The target was a nucleotidyltransferase domain-containing protein from a Micrarchaeota archaeon.

Target sequence: MGEKQTKEAVKMLRTFYRKITKKFRITNIFLVGSCARGEALKSHSDIDAIVISDDFKDMKPIFRIRELVKFWDWSTGIDLIPLTKEEFERKKKGINILSAMMKEGYIKIV

Starting minibinder: MSRREELEKRVERMRGKYGNYFFYFLLESVGVDPEESEDFSDEELKEILKGLTDKQKETMNKLIIEFLSN

Predicted structure:
Amino acid sequence: MGEKQTKEAVKMLRTFYRKITKKFRITNIFLVGSCARGEALKSHSDIDAIVISDDFKDMKPIFRIRELVKFWDWSTGIDLIPLTKEEFERKKKGINILSAMMKEGYIKIV
Amino acid sequence: MSRREELEKRVERMRGKYGNYFFYFLLESVGVDPEESEDFSDEELKEILKGLTDKQKETMNKLIIEFLSN
């Protein structure tokens, strides 16, 4: 059940990656949350993805989301966490929801 | 509908379109540091917005206008 949704999420994120590299130099994309753990239930579960690019450095996070969402062509919802490499490394070391999601399981898309 | 209710409805729609982390980062942008959460309930969203100062609401409205203008 959840494995099929995980595979579809991976496929969507690989295509998404190819689209967003037209605008941003992408360091990594990680699938996290229920889709990464194989626990996604049905069509109402959003895809959670961390997108890492140093091109985000001078952008507030809400505007990073606005620009990335322009490239998301699927009816499945996406919940984007767009970070610079420094922001990602800092959050990964801390005690927060991002570090918890990474420890619970992730899939490296790129 | 009051100005507060208009802001709540607009932010609810935008969270639906742009995700829960959009709402989290919107709050950060106006100086609010909520607990990080993957999923804010509608009632949590309303309570957080209710607690904003008038200046924070003004800043949030300006950010939303800028966000939507591009």

Every structure and binding outcome here was predicted by computation, and none was measured.

The first mutant changed binder Asn20 to His, at a second-helix position that made a backbone hydrogen bond to target Asp79. Predicted binding was weaker. His20 kept that bond, but other contacts slipped, including binder Tyr18 against target Val69, so the bulkier ring may have shifted the fit.

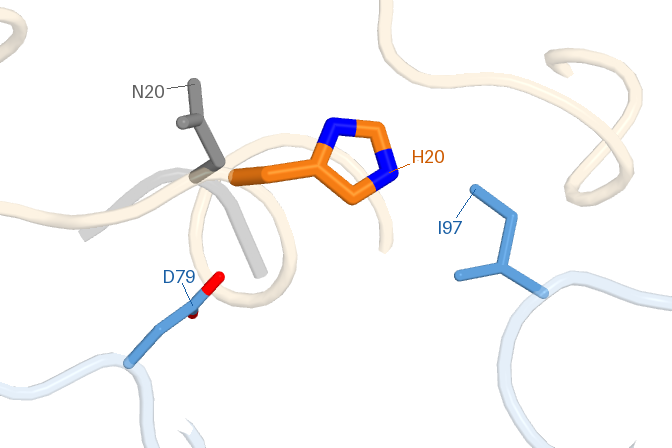
Asn20 (gray) to His (orange), with target Asp79 and Ile97 (blue). These views use one predicted model apiece and draw its polar contacts as dashes; the description keeps to bonds found in a majority of the models.

Met14 to Leu altered a residue in the binder's first helix that had no lasting contact with the target. Predicted binding was stronger, and this became the best design so far. Leu14 also stayed off the target, but binder Tyr21, Tyr24 and Phe25 gained contacts with target Met101, Ile97 and Pro82, respectively, while binder Glu36 let go of target Lys91 and Ile97. Leucine may have repacked the binder and repositioned its second helix.

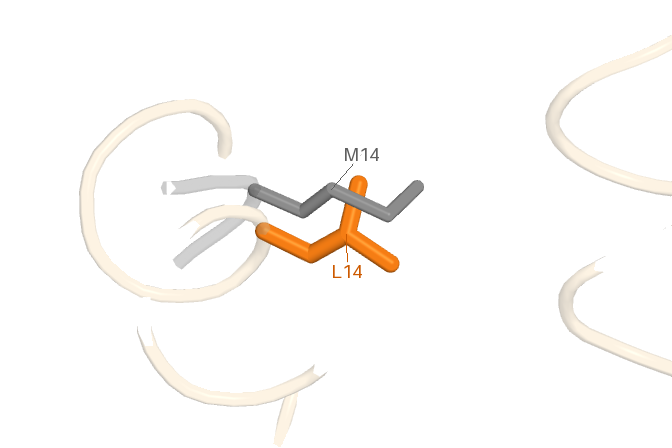
Met14 to Leu, with no target residue near enough to draw.

Phe67 to Val replaced a fourth-helix ring that lay against target Ile62, Phe63 and Arg66. The mutation was expected to hurt badly. Valine reached the same residues but probably covered this largely hydrophobic patch less fully, and binder Tyr24 lost target Ile97.

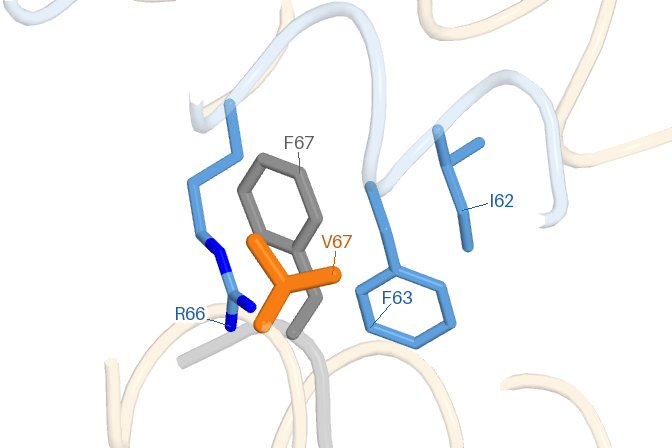
Phe67 to Val, with target Ile62, Phe63 and Arg66.

The next mutant combined Tyr21 to Met and Ser29 to Glu in the second helix. Tyr21 had touched target Asp79, Leu80, Ile81, Ile97 and Met101, whereas Ser29 had no regular partner. The pair was expected to help, and both were carried forward. Met21 retained the backbone hydrogen bond to target Asp79 and the packing against Asp79 and Ile81, while Glu29 reached target Lys60. A more flexible hydrophobic side chain or an acid beside a lysine could each have contributed, but neither was tested alone.

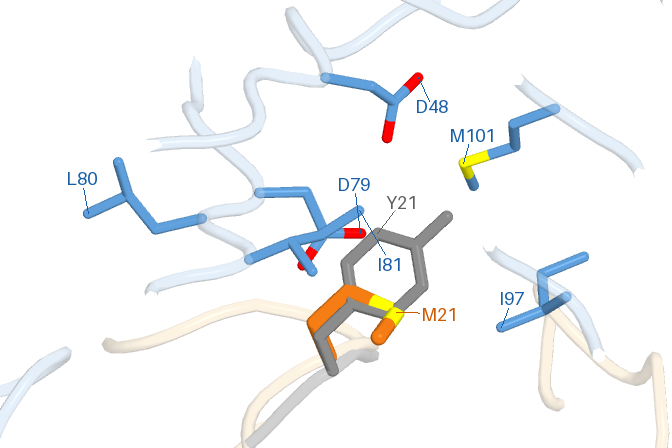
Tyr21 to Met, with target Asp48, Asp79, Leu80, Ile81, Ile97 and Met101.

Asn20 to His was then tried on this new background, where Asn20 still bonded to target Asp79. Predicted binding weakened. The backbone bond survived, but binder Tyr18 again lost target Val69, suggesting that histidine disturbed its neighbors.

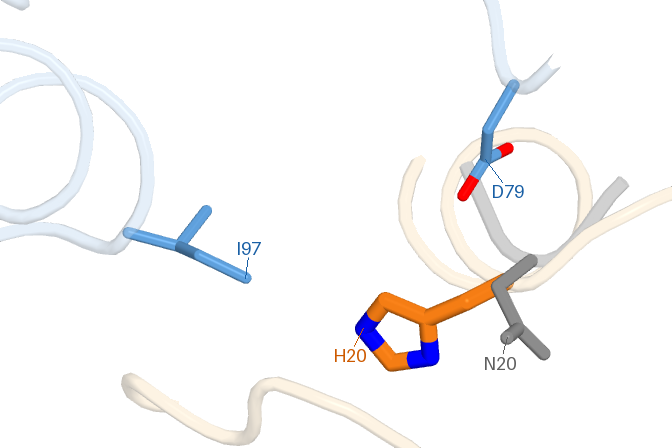
Asn20 to His, with target Asp79 and Ile97.

Phe67 to Val was paired with Asn70 to Gln. Phe67 rested on target Ile62, Phe63 and Arg66, and the terminal Asn70 only grazed Arg66. This mutant was predicted to bind more weakly than the best design so far. Both positions kept their partners. The earlier result for valine alone made the missing ring the likelier cause.

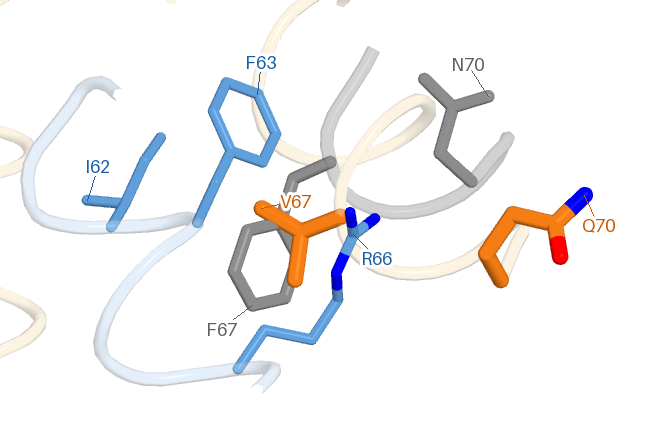
Phe67 to Val and Asn70 to Gln, with target Ile62, Phe63 and Arg66.

Asn70 to Gln by itself lengthened the residue that brushed target Arg66. Predicted binding was about the same, and the mutation was not kept. Gln70 had no consistent target contact, which suggested that this side chain mattered little and further implicated valine in the preceding pair.

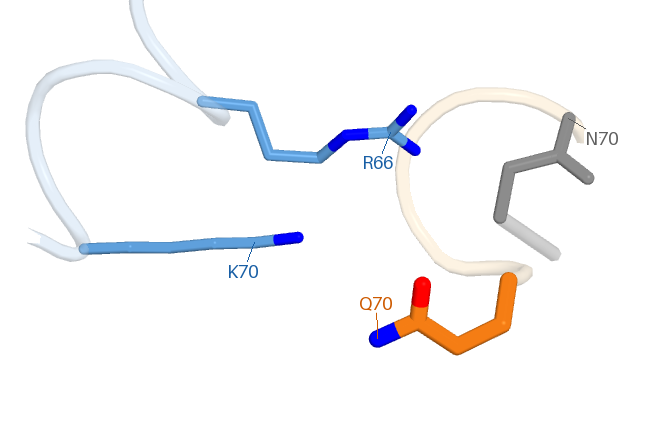
Asn70 to Gln, with target Arg66 and Lys70.

Glu36 to Met changed a binder loop residue that leaned on target Asn96. It was expected neither to help nor to hurt, so Glu36 stayed. Methionine spread across target Ile95, Asn96 and Ile97, but the cost of ordering a flexible side chain in a loop may have offset the added packing.

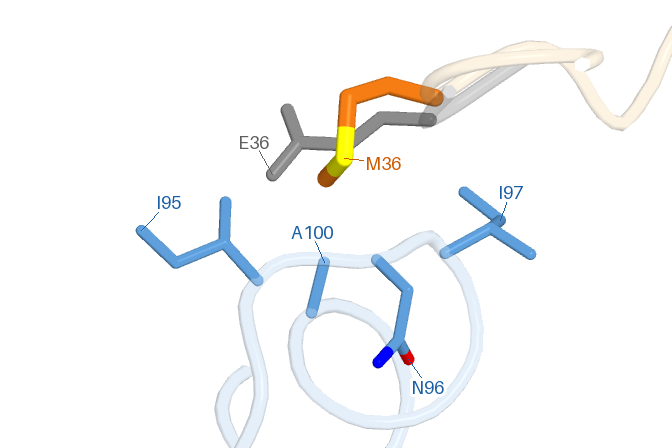
Glu36 to Met, with target Ile95, Asn96, Ile97 and Ala100.

In the same loop, Glu38 to Gly removed a side chain lying against target Ile97 and Met101. Predicted binding strengthened, making this the best design so far. Gly38 only skimmed target Asp79 and Ile97. Removing a charge from a hydrophobic surface, or letting the loop bend differently, could have explained the gain.

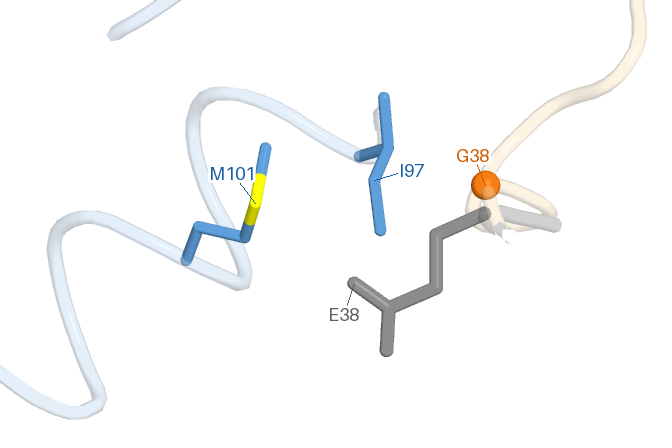
Glu38 to Gly, with target Ile97 and Met101.

Leu63 to Lys changed a fourth-helix residue in light contact with target Lys60, Ile62 and Phe63. This was expected to hurt. Lys63 found no stable partner on the target, and binder Phe25, Leu26 and Glu66 lost target Leu83, Ile62 and Phe63, respectively. Leucine probably supported the surrounding packing in a way that a charged residue could not.

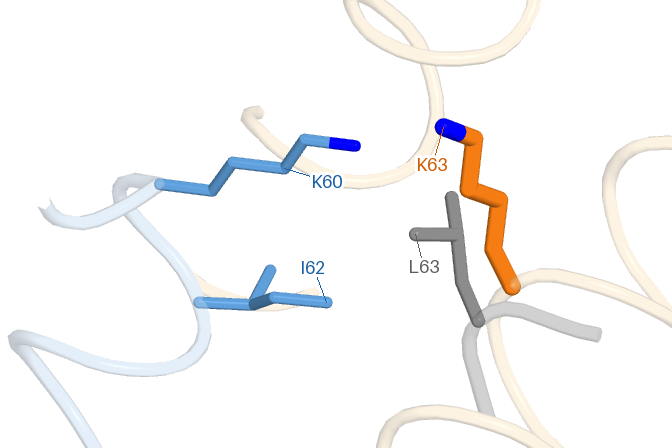
Leu63 to Lys, with target Lys60 and Ile62.

Asn70 to Gln was next made in the Gly38 design, where Asn70 still just reached target Arg66. Predicted binding was essentially unchanged, and asparagine stayed. Glutamine made the same glancing contact, consistent with a minor role for the chain's end.

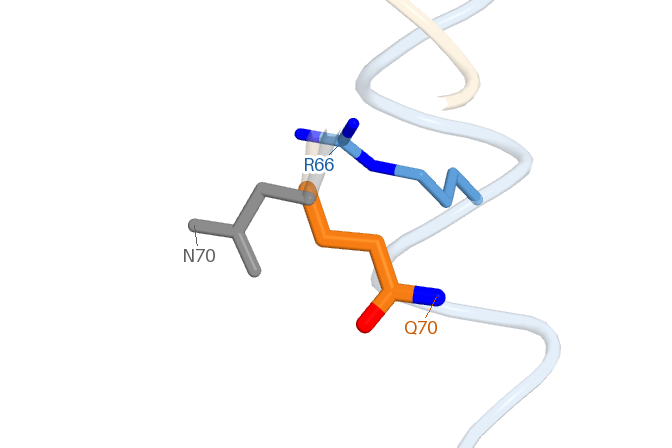
Asn70 to Gln, with target Arg66.

Met21 to Lys placed a positive charge where methionine had nestled against target Asp79, Ile81 and Ile97. The result was weaker predicted binding. Lysine kept those contacts and formed salt bridges with target Asp48 and Asp79, but binder Phe25 lost target Leu83, and binder Glu35 lost its backbone bond to target Ile97. The salt bridges may not have repaid these losses and the cost of partly burying a charge among isoleucines.

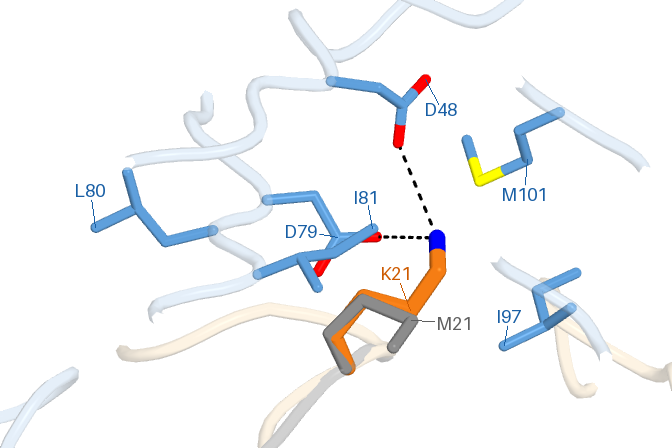
Met21 to Lys, with target Asp48, Asp79, Leu80, Ile81, Ile97 and Met101.

Glu6 to Leu swapped a first-helix residue that did not engage the target. Predicted binding stayed about level, and the mutation was set aside. Leu6 made no lasting contact either, so its hydrophobic surface presumably had nothing to add.

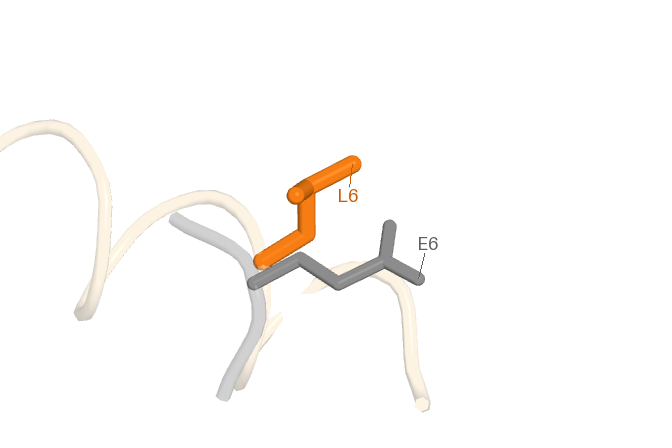
Glu6 to Leu, with no target residue near enough to draw.

Asn20 to Leu put a nonpolar side chain at the position bonded to target Asp79. Binding was predicted to be weaker. The backbone bond remained, but binder Tyr18 came away from target Arg66 and Val69. Since histidine had also loosened Tyr18, asparagine's small, polar shape probably suited the local geometry better than either replacement.

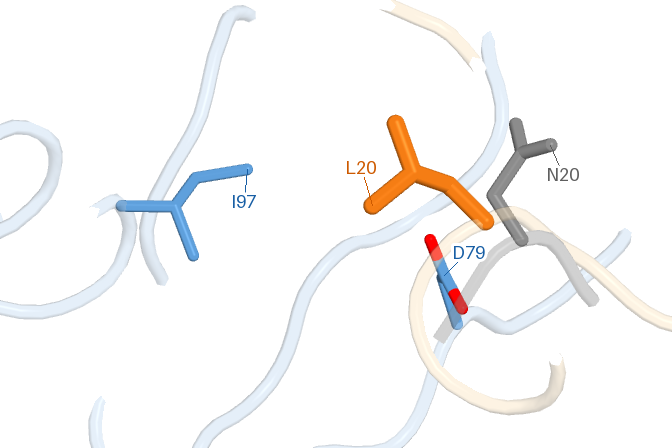
Asn20 to Leu, with target Asp79 and Ile97.

Val11 to Ser came together with Asn70 to Gln. Val11, in the first helix, had no persistent target contact, and Asn70 lightly touched target Arg66. Predicted binding was far weaker. The contacts were unchanged and did not explain this. Because Asn70 to Gln alone had been neutral, serine was the likely cause, perhaps by loosening the binder's hydrophobic core.

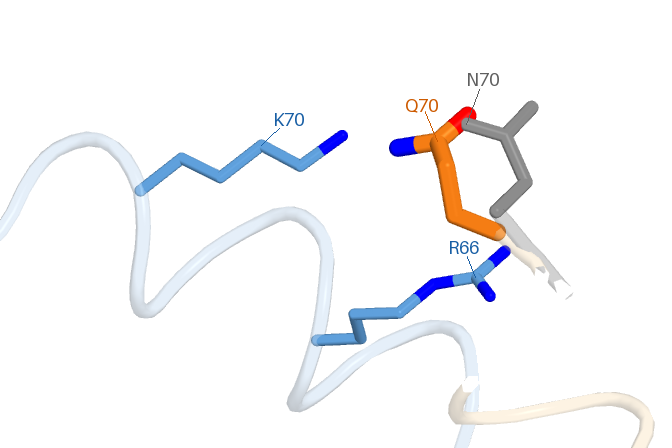
Asn70 to Gln, with target Arg66 and Lys70.

Phe22 to Leu replaced a second-helix ring that sat against target Ile62. The mutation was expected to hurt. Leucine touched target Ile65 as well as Ile62, so an extra partner did not mean a better fit. The broader ring may have filled the space more snugly.

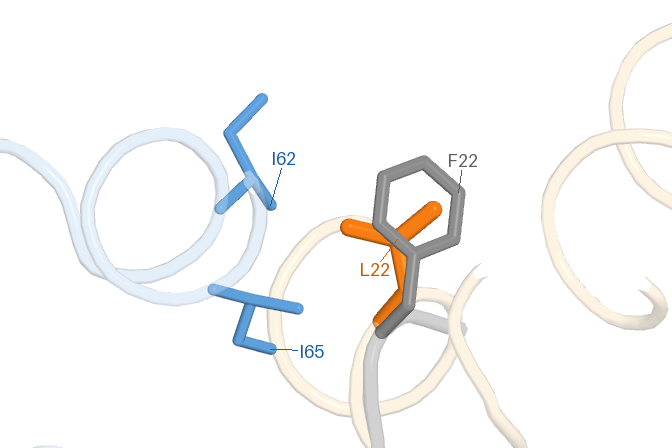
Phe22 to Leu, with target Ile62 and Ile65.

The best design overall carried Met14 to Leu, Tyr21 to Met, Ser29 to Glu and Glu38 to Gly. Its predicted binding was far stronger than that of the starting design, and its interface was modelled with confidence.

Final sequence: MSRREELEKRVERLRGKYGNMFFYFLLEEVGVDPEESGDFSDEELKEILKGLTDKQKETMNKLIIEFLSN

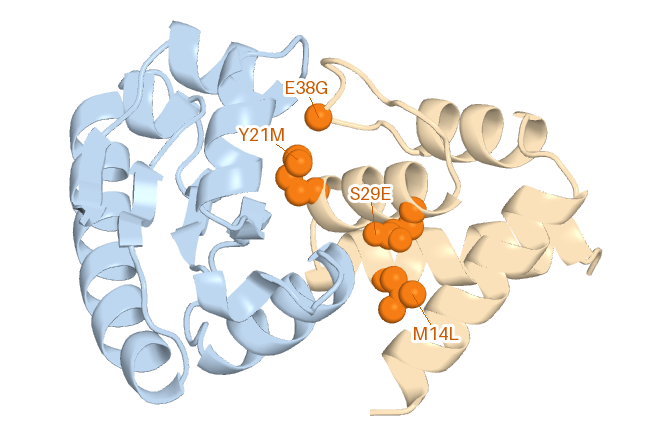
The final complex, with the target pale blue, the binder pale orange and the mutated side chains as orange spheres.

The predictions favored a binder that covered the target's hydrophobic surface with large, mostly nonpolar side chains. Binder Phe22, Leu26 and Phe67 gathered around target Ile62, binder Tyr18 lay on target Ile65, Arg66 and Val69, and binder Phe25 spanned target Pro61, Ile65 and the strand from Ile81 to Leu83. Binder Asn20 and Met21 held target Asp79 through backbone hydrogen bonds, while binder Tyr24 and the Glu35 backbone engaged target Ile97. Binder Glu28 and Glu29 met opposite charges at target Lys91 and Lys60.

Among the binder's supporting positions, the predictions favored hydrophobic residues at 11 and 63, leucine at 14 and glycine at 38, and were indifferent to the mutations tried at 6, 36 and 70. They argued against shrinking the rings at 22 and 67, replacing Asn20 with histidine or leucine, and putting lysine at 21 or 63, even when the mutation added contacts.